Substitutions in a minibinder against a DUF4433 domain-containing protein

A proline stands among an isoleucine and two leucines on a helix of the target, a DUF4433 domain-containing protein from Bacillaceae. The site also takes in the end of the chain, and a helical minibinder of 91 residues lies across both parts. The structures and effects described here are unverified computational predictions, and none has been measured.

Target sequence: MIFRHFTPIENLPSILSDGYLKARENPDVSDNGCVSLEEYKGNEFILKCFTIQEVYNKNNLIPLFFDGDKMEQDGLQFKNTNYSKAENLIYVNDGTITQEEYEQIGNYYFHVGNLSLDYLTEETKERIGY

Starting binder: SAAMSAEELEELADPEGDPFKYAGVPDDEVRAGLRELRAEDLELYIEIYFGLFRNRKRAKKLADEGDEEAARKLEVYERYIALAGEVMKAN

Modelled complex:
């Protein structure tokens, strides 16, 4: 399985210098202490939802791809509850995305703790010079 | 102009380029060029940023093997990366 993590470009200098993605530090959210990862389905439909939320400017987001098979082989921990994409049904109901587009969005997974860039796909490592 | 051109900035990320060619350009002129490029062509700006990291990785490998010229190149790439990172964080 390939995971995708979108990050604002403003975070790239710190991510590349650190060599890892920092776990979220917000006690009010379900992914606190985690790095949120989307199952990659080969499309960008979720970006329509980000624009509506006004949480991110989608023009400045960069996808980072992670090798989920390598992560599993090395025993990286995930929360017992996988985050369902069902939260995005509100965007089907308000017409932001179609039902067909929604069905092609991957589920979210929460990796416990910081996530090393060593788990990036080889293609991503080559692109970013890691 | 006081700003490096997009073509000059692309040369910094060229794997076959000479990183010393623009080493004398003041930091303010490098930053000004990076700001203009970010505003005009964000995708190219990001690819230049990644290209600098690829060049630094290559230079670091050679420097670790004892190549003194690569060690000097490494310092120059680190300067360009730092300036590009400042511009990227400013938004």
């Amino acid at each position: 399985m390939i995971f995708r993590h979108f990050t604002p470009i403003e975070n790239l200098p710190s991510i590349l210098s650190d060599g890892y993605l920092k776990a979220r530090e917000n006690p009010d959210v379900s992914d606190n202490g985690c790095v949120s990862l989307e199952e990659y389905k080969g499309n960008e439909f979720i970006l329509k939802c980000f624009t509506i939320q006004e949480v991110y400017n989608k023009n400045n987001l960069i996808p980072l791809f992670f090798d989920g098979d390598k992560m599993e082989q090395d025993g990286l921990q995930f929360k017992n509850t996988n985050y369902s994409k069902a939260e995005n049904l509100i965007y089907v109901n308000d017409g932001t995305i179609t039902q067909e587009e929604y069905e092609q969005i991957g589920n979210y997974y929460f990796h416990v703790g910081n996530l090393s860039l060593d788990y990036l796909t080889e293609e991503t490592k080559e692109r970013i010079g890691y | 102009s006081a700003a490096m051109s997009a073509e000059e900035l692309e040369e910094l990320a060229d794997p076959e380029g000479d990183p010393f060619k623009y080493a004398g350009v003041p930091d303010d002129e490098v930053r000004a060029g990076l700001r203009e490029l970010r505003a005009e062509d964000l995708e190219l700006y990001i690819e230049i940023y990644f290209g600098l990291f690829r060049n630094r990785k290559r230079a670091k490998k050679l420097a670790d093997e004892g190549d003194e010229e690569a060690a000097r190149k490494l310092e120059v790439y680190e300067r360009y990366i730092a300036l590009a990172g400042e511009v990227m964080k400013a938004n």

The binder's third helix faces target Ile9, Leu12, Pro13 and Leu16 and runs on to the target's terminal stretch, Arg127 to Tyr130. Its second and fourth helices add further contacts. Each trial makes one substitution in the working design, the best so far, and is judged against it.

In the first trial, Phe50 to Leu, in the third helix, is predicted to render the binder less sticky toward the target. Phenylalanine packs against target Leu12, Arg127 and Ile128, whereas leucine exchanges Leu12 for Ile9. The salt bridge from binder Arg38 to target Glu10 also disappears, so the cost may not be purely local. Phe50 stays.

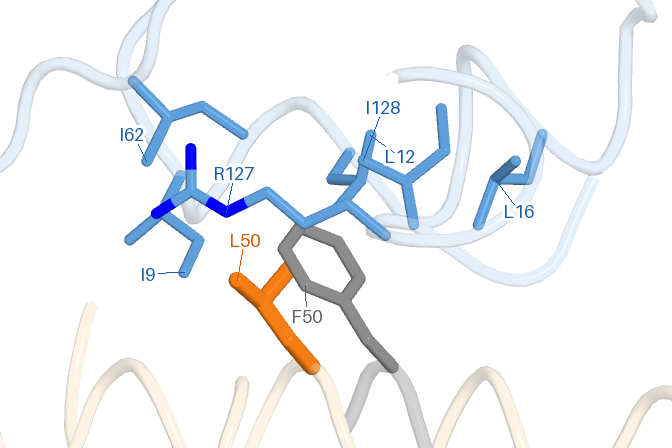
Phe50 to Leu near target Ile9, Leu12, Arg127 and Ile128, with the old side chain gray, the new one orange and target residues blue. In every panel, a dashed line is a polar contact in that particular model; the description keeps to bonds found in a majority of the models.

Introducing Phe53 to Leu, one turn along the helix, greatly increases the predicted affinity. Leucine keeps the contact with target Leu16 and adds Ile128, while binder Tyr49 and Phe50 both gain target Ile9. A smaller, more flexible hydrophobic side chain may let the whole helix settle more snugly. Leu53 enters the working design.

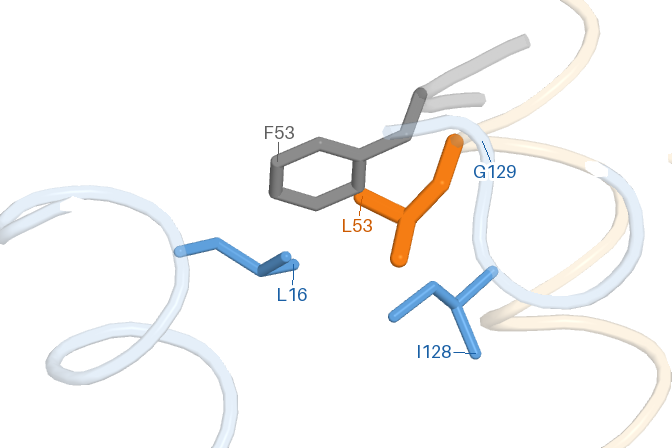
Phe53 to Leu near target Leu16, Ile128 and Gly129.

Against the target, Phe50 to Glu makes for a much worse binder in the model. The ring now lies among target Ile9, Leu12, Ile62, Arg127 and Ile128, and without it no reliable placement of the binder emerges. Burying a carboxylate among these largely nonpolar groups is probably costly, even with an arginine nearby.

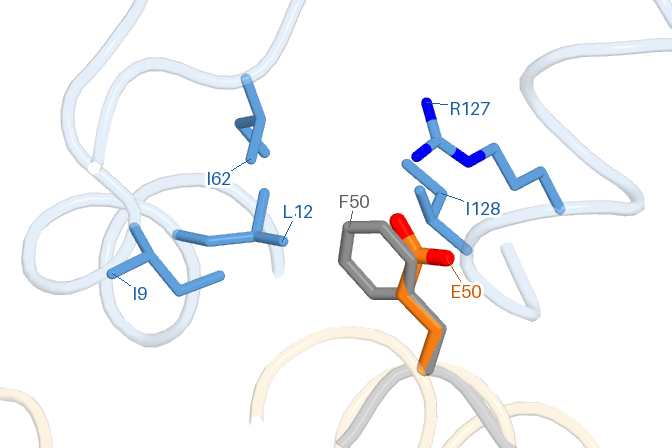
Phe50 to Glu, laid onto the earlier pose, near target Ile9, Leu12, Ile62, Arg127 and Ile128.

Glu47 to Gln, also in the third helix, leaves the binder about as sticky as before in the prediction. Glutamate forms a salt bridge with target Arg127, while the neutral amide finds no lasting partner. The ion pair seems to contribute little, as is common where water competes for the charges. The working design keeps Glu47.

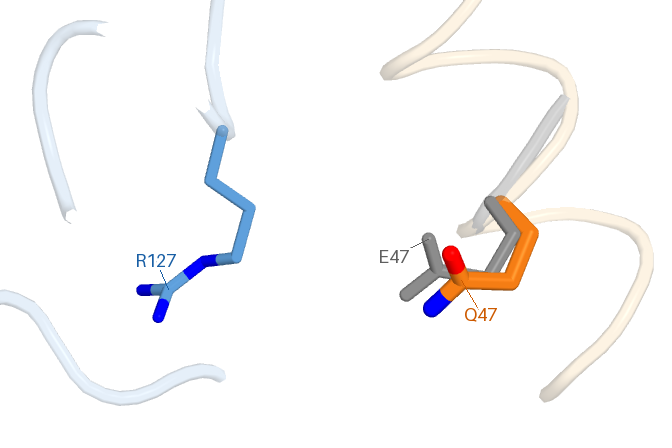
Glu47 to Gln near target Arg127.

Introducing Phe50 to Leu again, now alongside Leu53, leaves the predicted affinity essentially unchanged. Leucine holds target Ile9, Arg127 and Ile128 but gives up Leu12 and Ile62. Binder Leu53 takes over the contact with Leu12, which may explain why a previously harmful substitution is now tolerated. With nothing gained, Phe50 remains.

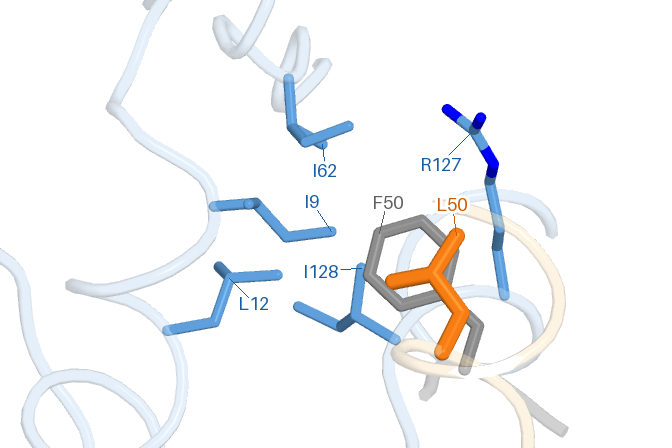
Phe50 to Leu near target Ile9, Leu12, Ile62, Arg127 and Ile128.

Lys89 to Tyr, near the end of the fourth helix, makes for a worse predicted binder. Lysine only grazes target Ser14, whereas tyrosine rests against target Glu10 and hydrogen-bonds to its backbone. These added contacts do not explain the decline, and Lys89 is retained.

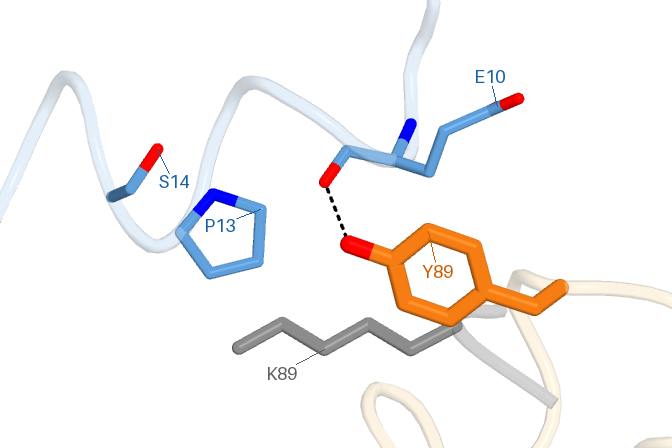
Lys89 to Tyr near target Glu10, Pro13 and Ser14.

Tyr49 to Phe, in the third helix, is expected to render the binder stickier. Tyrosine contacts target Ile9, and phenylalanine reaches both Ile9 and Pro13. Binder Leu53 also gains target Leu12 and Pro13, and binder Arg56 forms a hydrogen bond to the proline's backbone. Removing the hydroxyl plausibly lets the ring sit closer to this nonpolar surface. Phe49 joins Leu53 in the working design.

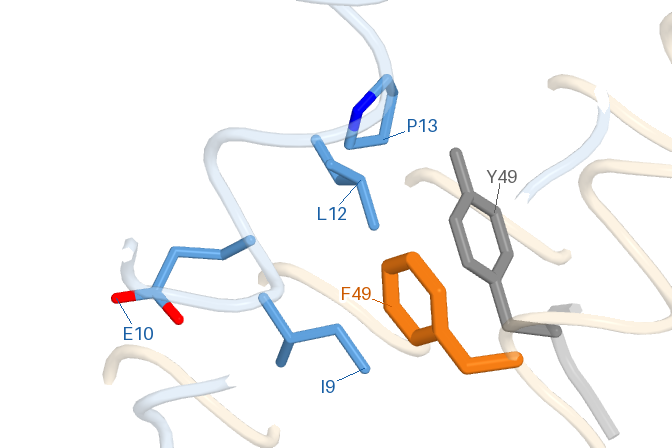
Tyr49 to Phe near target Ile9, Leu12 and Pro13.

Introducing Ile46 to Trp, a turn earlier in the same helix, sharply lowers the computed affinity. Isoleucine touches target Ile9, and tryptophan extends to Asn60 and Ile62 as well, while binder Met88 loses its packing on Asn60. The bulky indole may crowd its neighbors, so that wider contact brings a poorer fit. Ile46 stays.

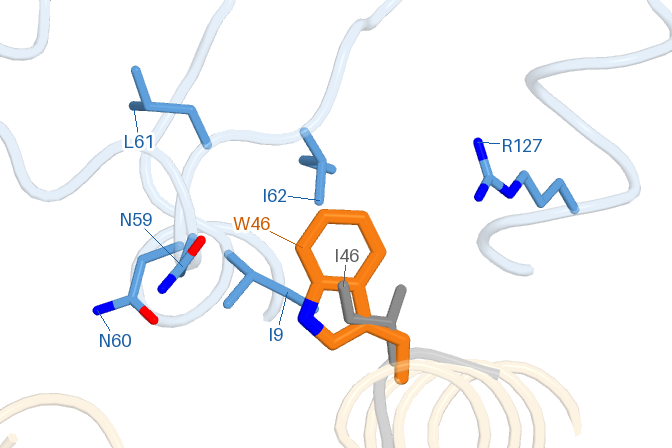
Ile46 to Trp near target Ile9, Asn60 and Ile62.

Against the target, Arg38 to Tyr, in the second helix, makes for a worse binder in the model. Arginine has no persistent target contact by this stage, and tyrosine merely brushes target Asn60, while binder Lys89 leaves target Glu10. The contacts explain little, although a positive charge near that glutamate may be useful. Arg38 is kept.

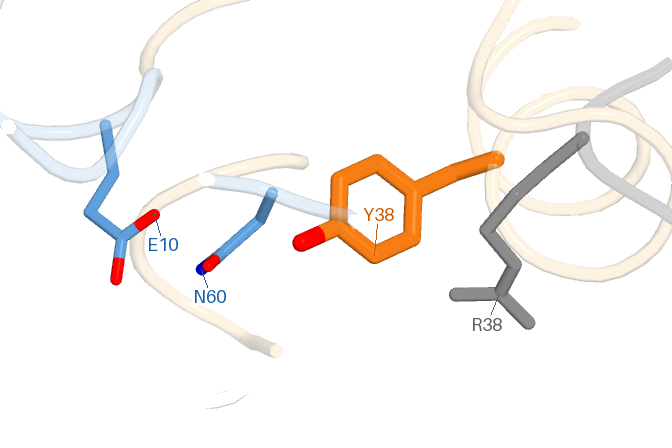
Arg38 to Tyr near target Glu10 and Asn60.

Lys57 to Arg, in the third helix, renders the binder no more or less sticky in the prediction. Both residues lie against target Gly129 and Tyr130 and hydrogen-bond to the backbone of Tyr130. Either long, basic side chain appears to suit the end of the target chain, and Lys57 remains.

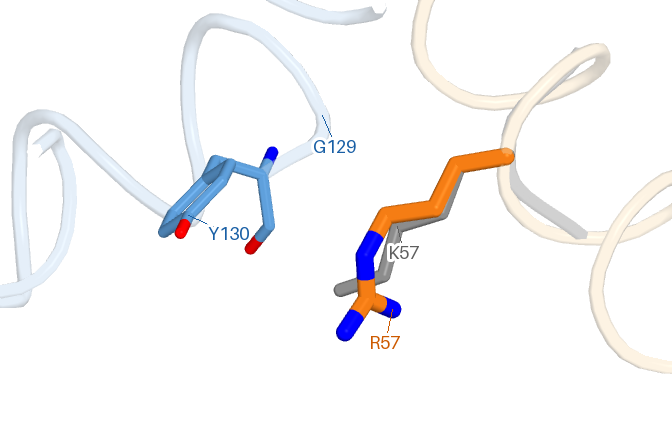
Lys57 to Arg near target Gly129 and Tyr130.

Introducing Phe50 to Ala greatly decreases the predicted affinity, and the model cannot place the binder with confidence. A methyl group cannot span the space from target Ile9, Leu12 and Ile62 to Arg127 and Ile128. Nonpolar character without sufficient volume seems inadequate here.

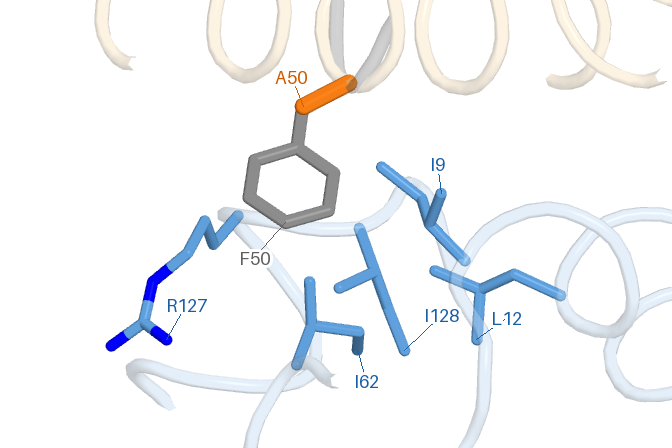
Phe50 to Ala, laid onto the earlier pose, near target Ile9, Leu12, Ile62, Arg127 and Ile128.

Phe50 to Gln makes for a far worse predicted binder, again with no dependable pose. Glutamine is close to leucine in size but offers a polar amide to the hydrophobic pocket that the ring occupied. Taken with the glutamate result, this suggests that polarity is unwelcome even without a charge.

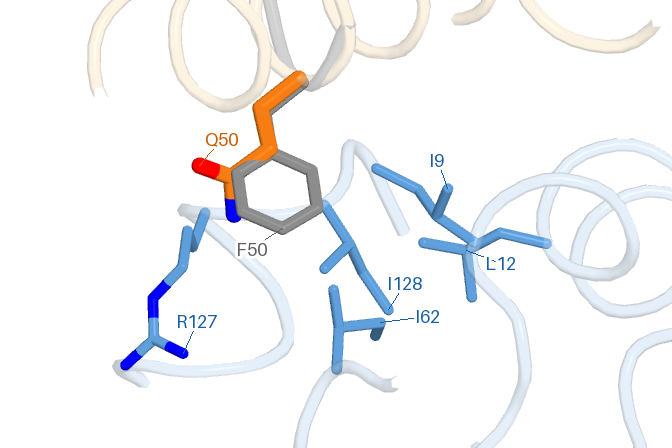
Phe50 to Gln, laid onto the earlier pose, near target Ile9, Leu12, Ile62, Arg127 and Ile128.

Leu53 to Tyr is predicted to render the binder much less sticky. Tyrosine keeps target Pro13 and Leu16 but loses Leu12. Binder Phe50 also parts from target Ile9, and binder Arg56 and Ile81 lose their links to Pro13. As with the original phenylalanine, an aromatic ring seems too bulky for the helix to seat well. Leu53 is retained.

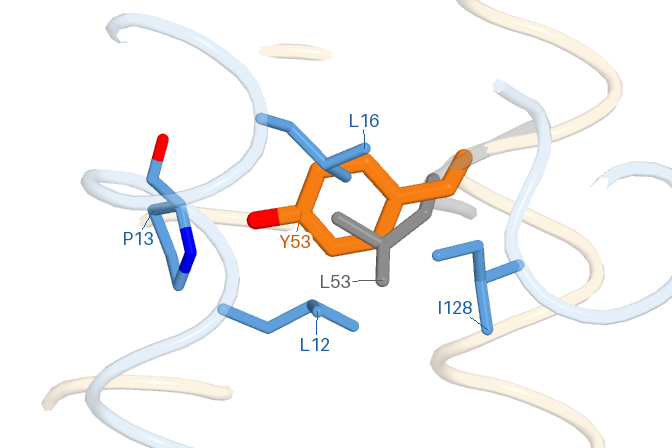
Leu53 to Tyr near target Leu12, Pro13 and Leu16.

Introducing Phe50 to Trp causes a large fall in computed affinity and leaves the binder's placement uncertain. Tryptophan is aromatic and largely nonpolar, but its fused rings probably overfill the space between target Ile9, Leu12, Ile62 and Ile128. The pocket appears to limit size from above as well as below, and Phe50 stays.

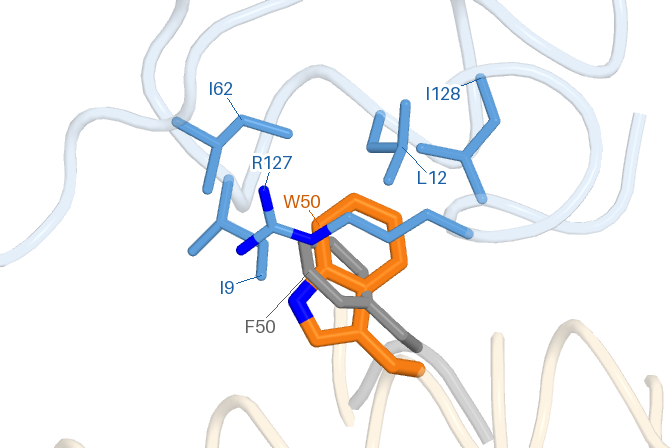
Phe50 to Trp, laid onto the earlier pose, near target Ile9, Leu12, Ile62, Arg127 and Ile128.

Against the target, Phe49 to Ile makes for a much worse binder in the model. Isoleucine retains target Ile9 but no longer reaches Pro13, and the hydrogen bond from binder Arg56 to that proline is lost. A short, branched side chain apparently cannot replace the flat face of the ring, so Phe49 is kept.

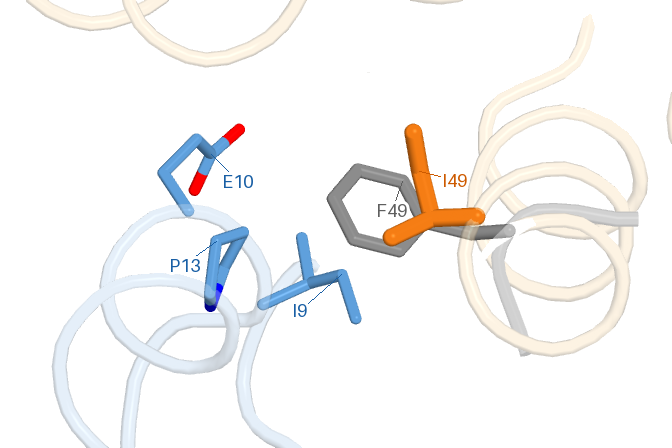
Phe49 to Ile near target Ile9 and Pro13.

Leu53 to Val is expected to render the binder far less sticky. Valine loses target Leu12 and Pro13, touching Leu16 and Gly129 instead. The binder shifts, and its Phe49 and Phe50 both leave target Ile9. Valine is probably too short to fill this space, and its branching near the backbone is less suited to a helix. Leu53 remains.

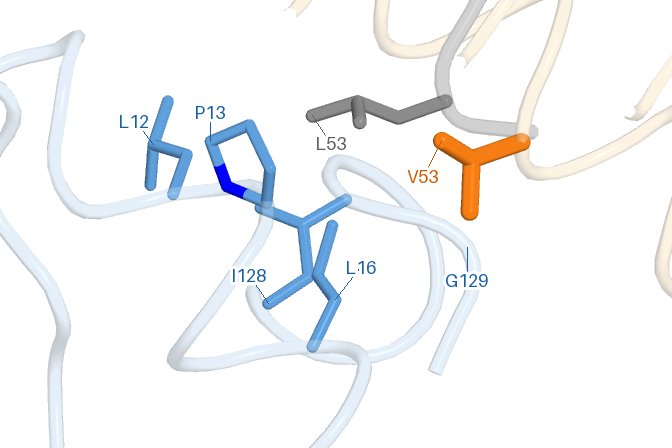
Leu53 to Val near target Leu12, Pro13, Leu16 and Gly129.

Introducing Ile81 to Val, in the fourth helix, markedly decreases the predicted affinity. Isoleucine packs against target Pro13, while valine, one carbon smaller, has no stable target contact. The binder moves, separating its Phe49 from target Ile9 and Pro13 and its Leu53 from target Leu12. Ile81 may therefore brace the main contact surface, and it stays.

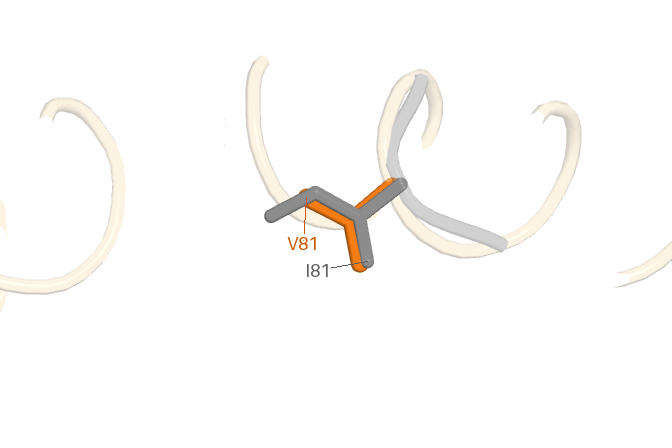
Ile81 to Val, with the old binder laid onto the new pose and no target residue close enough to be drawn.

Met88 to Leu, further along that helix, makes for a far worse predicted binder. Methionine packs on target Ile9 and Asn60, with a backbone hydrogen bond to the latter. Leucine keeps Ile9 but trades Asn60 for Glu10, and binder Arg56 loses its hydrogen bond to target Pro13. The longer, unbranched side chain may fit this edge better, and Met88 is retained.

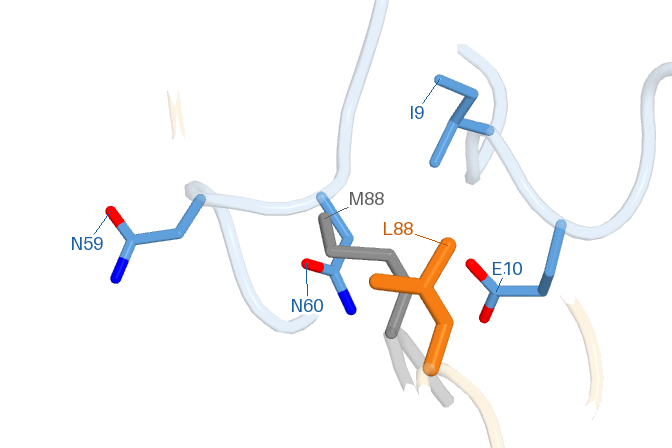
Met88 to Leu near target Ile9, Glu10 and Asn60.

Arg54 to Tyr, in the third helix, renders the binder much less sticky in the model. Arginine lies along target Arg127 and hydrogen-bonds to its backbone, whereas tyrosine makes no sustained contact. The rigid ring presumably cannot reproduce the reach and hydrogen-bond geometry of arginine. Arg54 stays.

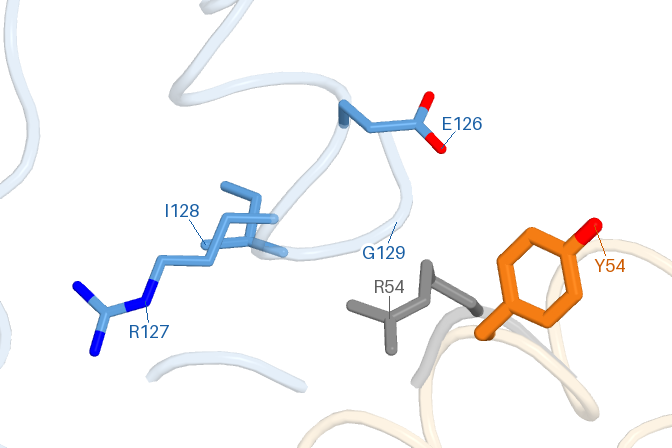
Arg54 to Tyr near target Glu126, Arg127, Ile128 and Gly129.

The best design overall carries Phe53 to Leu and Tyr49 to Phe. It is predicted to bind far better than the starting design, and its interface is modelled with confidence.

Final binder: SAAMSAEELEELADPEGDPFKYAGVPDDEVRAGLRELRAEDLELYIEIFFGLLRNRKRAKKLADEGDEEAARKLEVYERYIALAGEVMKAN

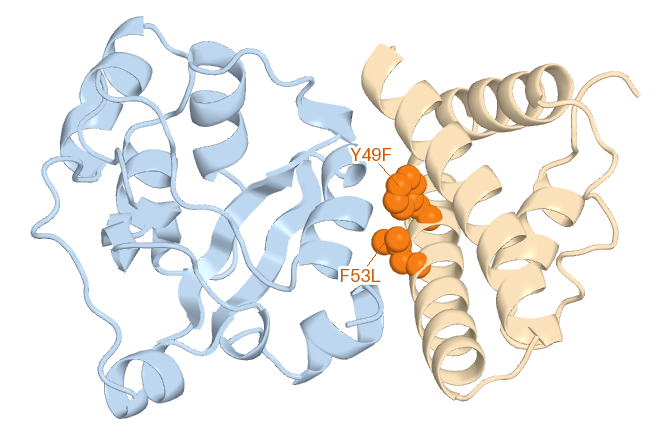
The whole final complex, with the target pale blue, the binder pale orange and the side chains that differ from the start as orange spheres.

For this target, the predictions favor a closely fitted hydrophobic face on the binder's third helix. Position 50 calls for phenylalanine in the pocket formed by target Ile9, Leu12, Ile62, Arg127 and Ile128, with leucine tolerated only when tested alongside Leu53. Position 53 favors leucine against target Leu12, Pro13 and Leu16, and position 49 favors a ring without a hydroxyl over Ile9 and Pro13. Binder Ile46, Ile81 and Met88 support this face, and each fares better than its one tested replacement.

At the rim, the predictions favor keeping binder Arg54 against the backbone of target Arg127, with lysine or arginine at position 57, while the salt bridge from binder Glu47 appears dispensable. They argue against polar, very small or oversized side chains at 50, aromatic rings or valine at 53, isoleucine at 49, tryptophan at 46, and tyrosine at 38, 54 or 89.